# Designing a nanobody against a CdiI immunity protein

The target, a CdiI immunity protein domain-containing protein from Methylocystis sp.: MPAPKPTPEFKSIVGVFCPYADEVYSSAEEMVDAGWQTLLESQLETAKAYIEELVSGKYSEEELRDVWRASNANVSPFRGAEGSCTEFLEFIRSRYDKFERSWESDE

The starting nanobody (VHH): EVQLVESGGGLVQPGGSLRLSCVGSGRSLSKYNFGWYRQAPGQEPEFLARIFVSGRPQYADSVKGRFTISRDLAKSTVYLQMDYLKPEDTAVYYCNADHVFSDDDAWGQGTQVTVSS

The predicted pose of the binder on its target:
């Protein structure tokens, strides 16, 4: 069964993944955090919930790769390795708890 | 392009341990997934372990609990700690790097591990 199609919030996150990202970001964490930082505060829970659904255990690695391909990301950060798309999505989810939310400092 | 060099192979008795090293150069290792594979004569290559860019490891069932992959980004090195070695572990061991955003992937030349009394 195919995974749910990518949401606008998910597309915004993965939109930072492009061929020149290697020159812009010094680490995978920095790059993924930049993806989360493209979202408004009101979009964060929707994006988190979508990614949690993707990594829920219901979908195969190939189904998740199909989601990535449908997201319009400019590159696929996983090639051939079993579980690599699943692992990268889990990594994205894990950064939700850690990325810097600079807009919250205006209080 | 990243270039990889394995070392640390050798002759070891059954039950012994070895630590393989894979030193990378040319590019920062922080954006690569790394893997260890082995191949015995007349056999297909076998995946052993992978460390993702997140730092999380993945292991083949055949080596889980005996082999440990790790990395030291400051030293540009990936390791495979191999414990409780068996004659069946005899093979040439290769490290592999797979860049997360490009077609830049690389293989080392391999290091021989022989487990024999």
């Amino acid at each position: 069964m195919p995974a749910p199609k990518p949401t606008p919030e998910f597309k915004s996150i993965v939109g930072v993944f492009c061929p020149y990202a290697d020159e812009v970001y010094s680490s995978a964490e920095e790059m993924v955090d930049a993806g989360w930082q493209t979202l408004l505060e009101s979009q964060l829970e929707t994006a988190k919930a979508y990614i949690e659904e993707l990594v829920s255990g219901k979908y195969s690695e190939e189904e998740l790769r199909d989601v990535w391909r449908a997201s319009n990301a400019n590159v696929s950060p996983f090639r051939g390795a079993e579980g690599s798309c699943t692992e990268f999505l889990e990594f994205i989810r894990s950064r939700y708890d850690k990325f810097e939310r600079s807009w919250e400092s205006d209080e | 392009e990243v270039q990889l060099v394995e070392s640390g192979g050798g002759l070891v008795q059954p039950g012994g341990s070895l630590r393989l090293s894979c030193v990378g150069s040319g590019r920062s290792l922080s954006k690569y997934n790394f893997g260890w594979y082995r191949q015995a004569p007349g056999q297909e290559p076998e995946f052993l372990a992978r460390i993702f860019v997140s730092g999380r490891p993945q292991y083949a069932d055949s080596v889980k609990g005996r082999f440990t992959i790790s990395r030291d980004l400051a030293k540009s090195t990936v390791y495979l700690q191999m414990d409780y070695l068996k004659p069946e572990d005899t093979a040439v061991y290769y490290c592999n790097a797979d860049h997360v955003f490009s077609d830049d992937d690389a293989w080392g030349q391999g290091t021989q591990v022989t487990v024999s009394s």

The site spans target residues 18–31 and 75–94, a mixture of helices and loops. Residues are numbered sequentially along each chain, without an antibody numbering scheme. All structures and binding outcomes here are computed, and none has been measured.

Each variant is compared with its parent, the best design so far. The starting nanobody has no reliably modelled placement on the target, so its residues have no contacts to describe.

## The three CDR loops

What happens when the binder takes F52Y in CDR2 and V100R in CDR3?

Result: Predicted affinity decreases. The variant adds a hydroxyl and a positive charge but also lacks a reliable placement, so contacts cannot explain the loss.

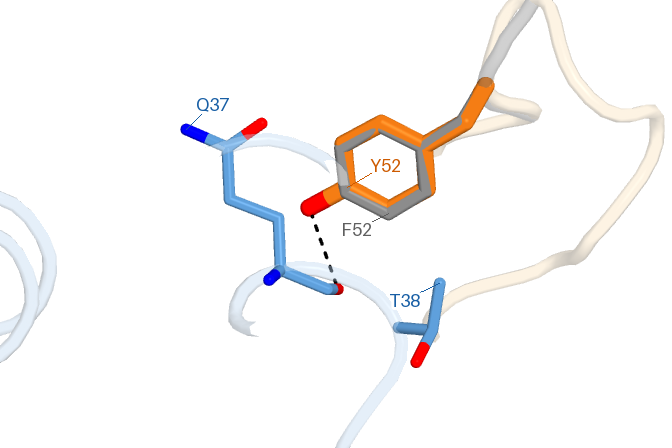
F52Y near target Q37 and T38, with the old binder laid onto the new pose, the old side chain in gray, the new in orange and target residues in blue. Here and below, any dashes link polar atoms that lie close in one sampled model; only those that persist from model to model count as bonds in the text.

How does the binder fare with S30T in CDR1 and V100A in CDR3?

Result: Adding a methyl group at 30 while trimming 100 is expected to reduce affinity. No dependable pose emerges to show why.

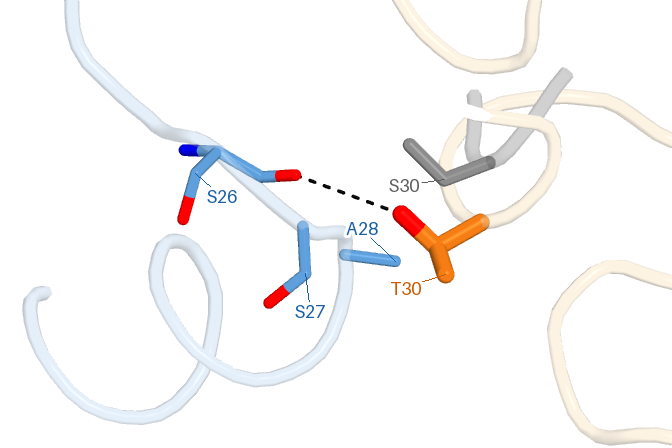
S30T with target S26, S27 and A28.

What follows from R27H in CDR1 together with F52K in CDR2?

Result: Predicted affinity falls. The pair largely removes one positive charge and puts another in place of a ring, but the placement stays uncertain and the cause is unknown.

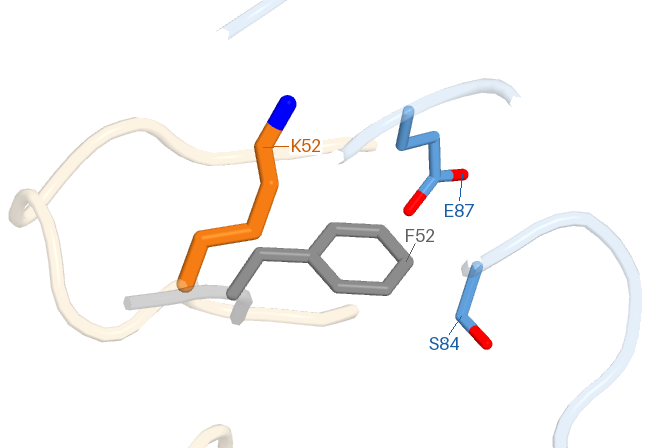
F52K with target S84 and E87.

What does R56F, exchanging a CDR2 charge for an aromatic ring, do alone?

Result: It is expected to reduce affinity, again without a trustworthy pose. The starting design remains the parent.

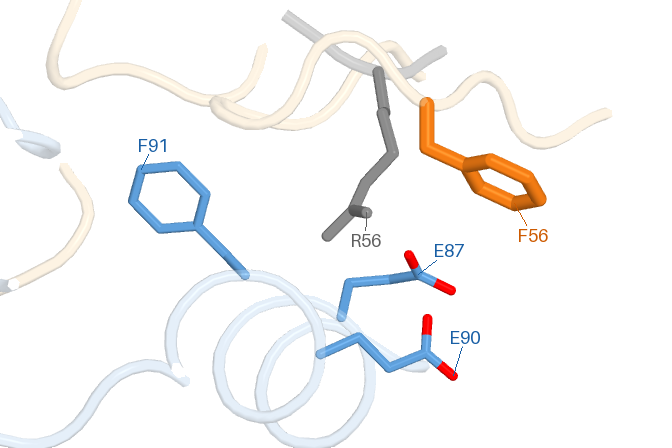
R56F with target E87, E90 and F91.

## The flanks of CDR3

D98E lengthens one acidic binder side chain, and D103N neutralizes another. How does affinity respond?

Result: Predicted affinity increases, and the nanobody now adopts a well-defined pose. Binder E98 rests against target R79, which N103 just grazes. The longer glutamate may reach this arginine more easily, and shedding a negative charge may suit a site rich in acids. Neither substitution is tested alone, and both are carried forward.

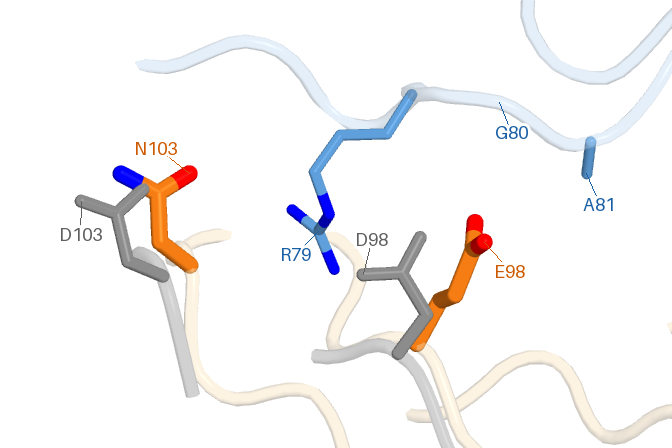
D98E and D103N with target R79, G80 and A81.

Binder H99 lies against target D22 and hydrogen-bonds to it, while its backbone bonds to target R79. What does H99W do?

Result: The substitution is expected to reduce affinity, and the pose becomes uncertain. Tryptophan is bulkier and places its hydrogen-bond donor differently, so it probably fits poorly where histidine links the two target segments.

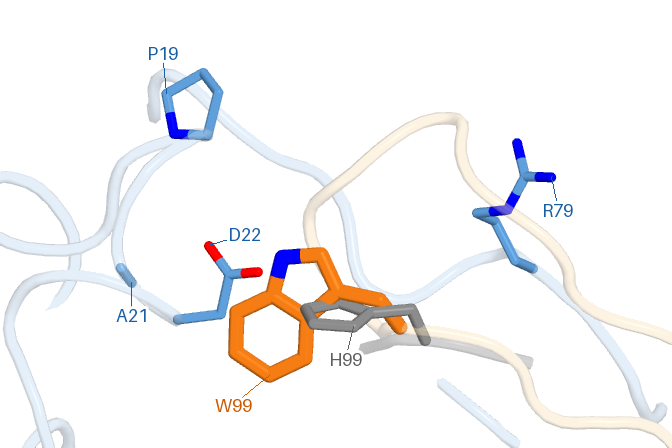
H99W with target P19, A21, D22 and R79.

## CDR2 and the middle of CDR3

Binder F52 sits against target S84 and E87. What is the effect of F52I?

Result: Predicted affinity decreases sharply, and no reliable placement remains. Isoleucine is also hydrophobic, which suggests that this helix surface needs the flat shape of the ring.

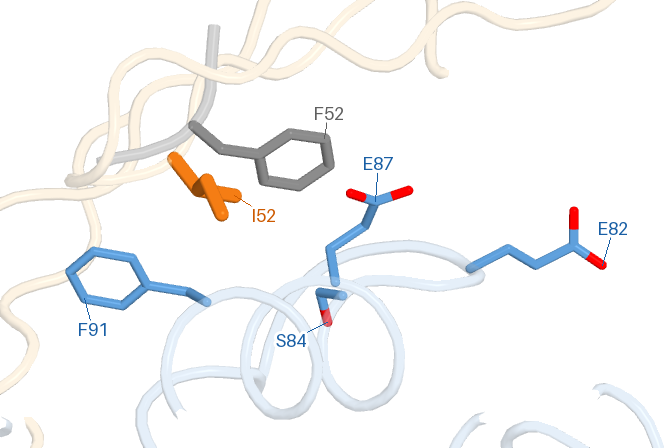
F52I with target E82, S84, E87 and F91.

And what of F52Y, this time alone, at the same contact with target S84 and E87?

Result: Predicted affinity drops, though less than with isoleucine, and the pose is again unresolved. Keeping the ring may limit the damage, but the hydroxyl seems to lack room or a partner.

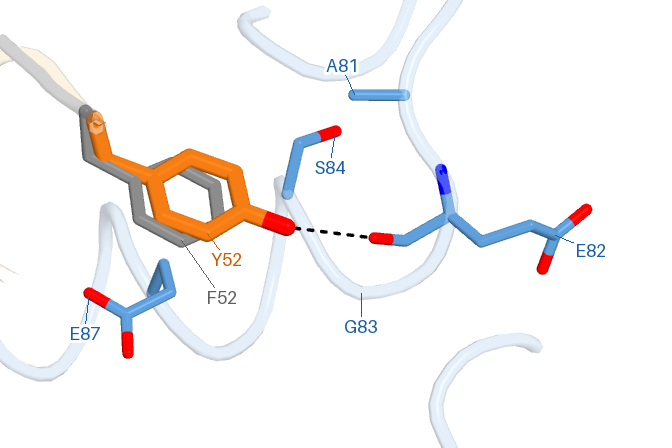
F52Y with target A81, E82, G83, S84 and E87.

Binder R56 forms a salt bridge with target E87, and binder V100 contacts target P77. How do R56T and V100D fare together?

Result: They are expected to reduce affinity greatly, and the defined pose is lost. Threonine cannot make the salt bridge, and aspartate would bring a charge against a nonpolar proline ring. This variant cannot separate the two costs.

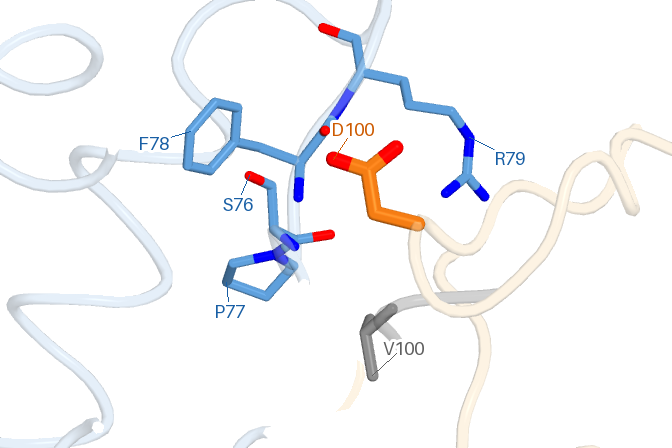
V100D with target S76, P77, F78 and R79, the variant laid onto the earlier design's pose.

Binder S54 hydrogen-bonds to target E87 and touches F91. Binder F101 nestles among target F17, M31, V75 and F88, and the backbone of binder S102 bonds to target R79. What if S54N, F101N and S102N are combined?

Result: Predicted affinity falls steeply, leaving no dependable pose. A polar amide in the hydrophobic pocket around 101 is a plausible cause, although either serine substitution could contribute.

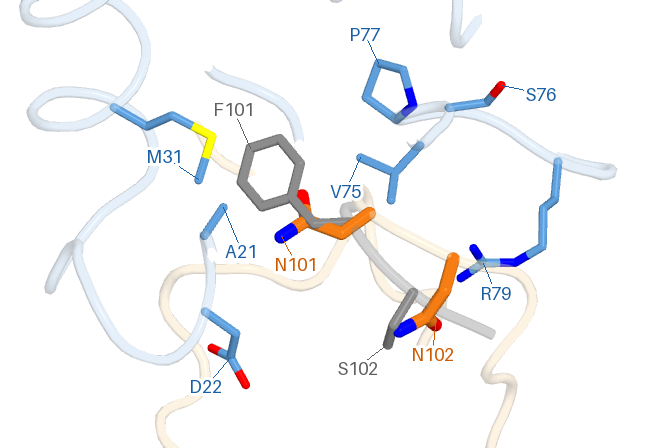
F101N and S102N with target A21, D22, M31, V75, S76, P77 and R79, the variant laid onto the earlier design's pose.

## CDR1 and the neighbouring loops

Binder K31 forms a salt bridge with target D22, hydrogen-bonds to the backbone of D22 and Y25, and touches S26 and S27. What does K31F change?

Result: The substitution is expected to enhance affinity, and the variant becomes the parent. The ring settles against target A21, D22, S27, A28 and M31. Burying nonpolar surface here probably outweighs the lysine's polar bonds, which must compete with water.

Other contacts shift too. Binder S30 and E98 gain hydrogen bonds to the backbone of target A28 and G80, respectively, and binder R56 reaches target E90. Binder V53, E98 and V100 lose their packing against target A28, R79 and P77, respectively.

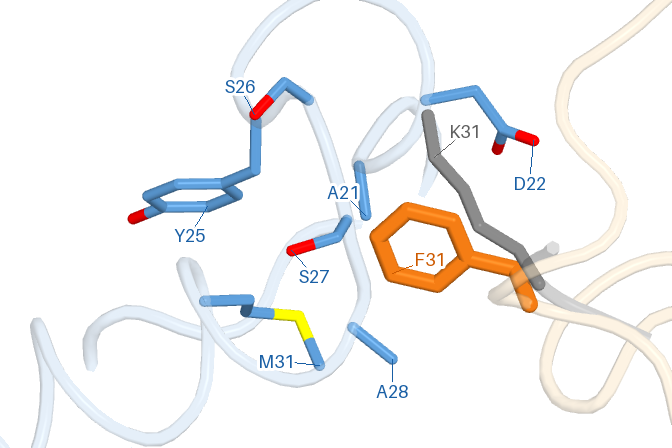
K31F with target A21, D22, Y25, S26, S27, A28 and M31.

Binder F31 covers that patch, S54 still meets target E87 and F91, and N103 now hydrogen-bonds to target R79. What comes of F31L, S54L and N103R?

Result: A large decrease in predicted affinity follows, with no reliable placement. Leucine may cover less of the patch at 31 and cannot keep the side-chain hydrogen bond at 54, while arginine at 103 may repel target R79. None is singled out.

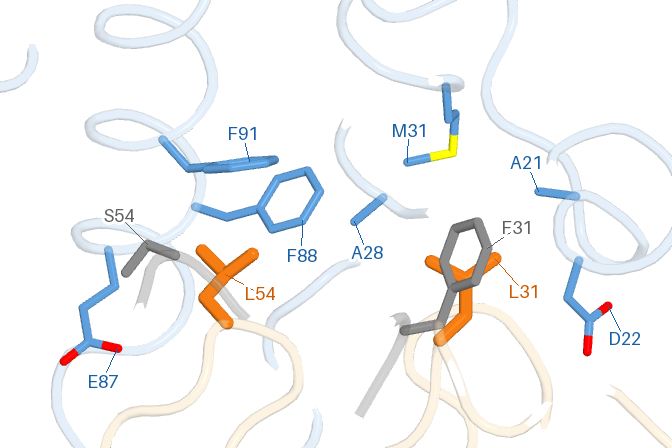
F31L and S54L with target A21, D22, A28, M31, E87, F88 and F91.

## CDR3 and the surrounding contacts

Binder V100 only skims target residues 76–79, F101 contacts target A21, M31, V75, S76, P77 and F88, and N103 bonds to target R79. How do V100I, F101L and N103Y affect the design?

Result: Predicted affinity increases, and all three pass into the parent. Binder I100 presses against target P77, L101 lies against target P19, A21, D22 and M31, and Y103 leans on target R79. The larger isoleucine may close a gap, leucine keeps 101 hydrophobic, and aromatic rings pair well with arginine. The gain belongs to the set.

Nearby, binder S30 moves its hydrogen bond to the backbone of target S26, binder F31 trades target A21 for Y25, and binder E98 loses its bond to target G80.

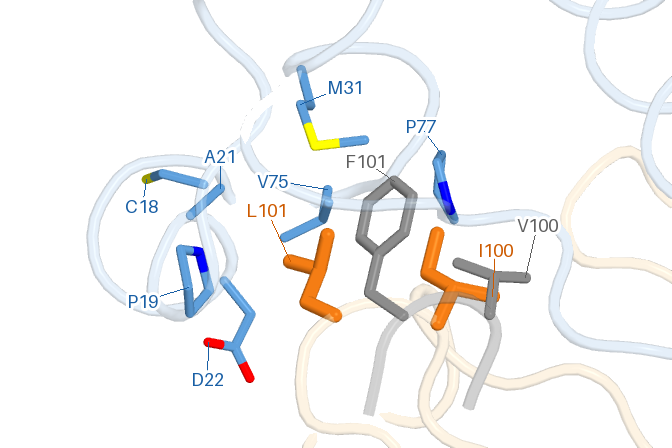
F101L and V100I with target C18, P19, A21, D22, M31, V75 and P77.

Binder R27 makes a salt bridge with target D22, while binder Y103 rests on target R79. What do R27F and Y103L do?

Result: This pair is expected to reduce affinity. F27 finds no lasting target contact, and L103 only brushes R79. Losing the charge pair, the ring's contact with arginine, or both could account for the decrease.

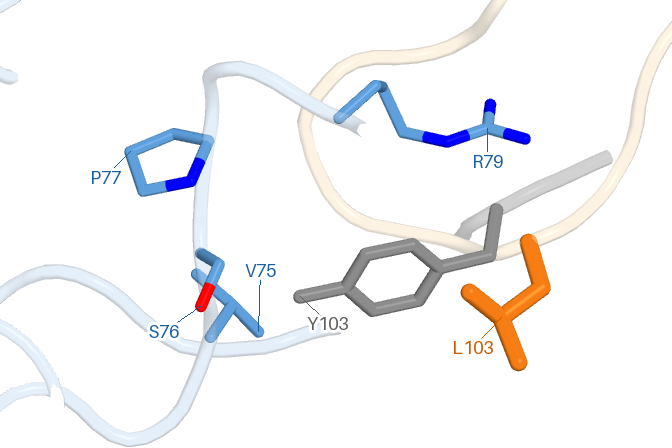
Y103L with target V75, S76, P77 and R79.

Binder N33 lightly touches target F78 and R79, and binder S102 grazes target P19. What is the outcome of N33D with S102T?

Result: Predicted affinity is essentially unchanged, and the parent is kept. D33 remains at the fringe of R79 without forming a salt bridge, and T102 still just reaches P19. Both side chains seem too peripheral to matter much.

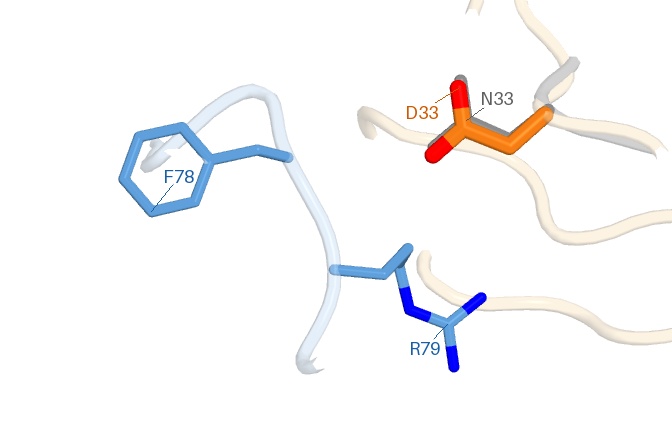
N33D with target F78 and R79.

Binder R56 now lies against target E87 and E90 and forms salt bridges with both. What happens when R56T accompanies N33D, at the edge of target F78 and R79?

Result: Affinity is expected to stay about level, so neither substitution is adopted. Binder T56 touches and hydrogen-bonds to target E87, D33 has no steady contact, and binder V53 loses target F91. The new hydrogen bond may compensate for the salt bridges. This tolerance points toward V100D in the earlier loss with R56T, although the parents differ.

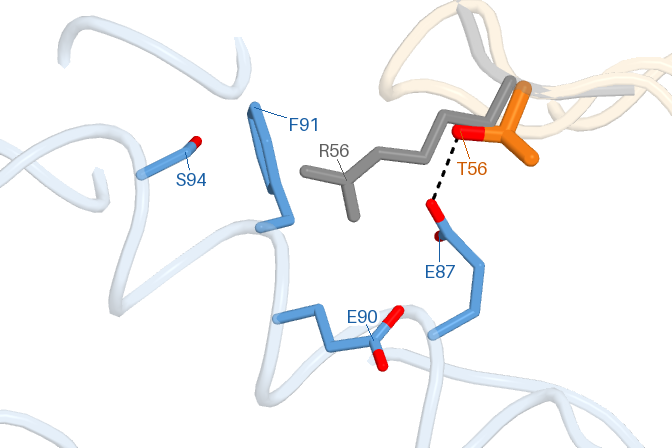
R56T with target E87, E90, F91 and S94.

## What the target wants from a binder

The best design overall carries K31F, D98E, V100I, F101L and D103Y, the last by way of asparagine. It has a confidently modelled interface and a much higher predicted affinity than the start.

Its sequence: EVQLVESGGGLVQPGGSLRLSCVGSGRSLSFYNFGWYRQAPGQEPEFLARIFVSGRPQYADSVKGRFTISRDLAKSTVYLQMDYLKPEDTAVYYCNAEHILSYDDAWGQGTQVTVSS

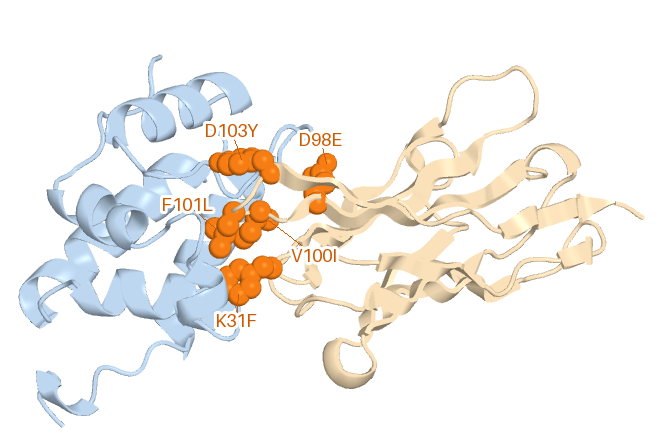
The final complex, with the target in pale blue, the binder in pale orange and side chains that differ from the start as orange spheres.

The predictions favor nonpolar side chains near target M31 and P77: phenylalanine at binder 31, isoleucine at 100 and leucine at 101. Around target R79, they favor glutamate at binder 98 and tyrosine at 103, with binder D105 supplying a salt bridge. Binder H99 and R27 provide polar partners for target D22.

Along the target's 84–94 helix, the predictions favor keeping binder F52, with V53 against target F88 and F91 and the small S54 bonding to target E87. Binder 56 appears to accept arginine or threonine, both able to bond to E87, while 33 and 102 tolerate the conservative changes tried.

The clearest substitutions to avoid, each predicted to weaken binding alone, are F52I, F52Y, H99W and, in the starting design, R56F. Evidence from combined substitutions also argues, less firmly, against charge at 100, a polar residue at 101, larger side chains at 54 and arginine facing target R79.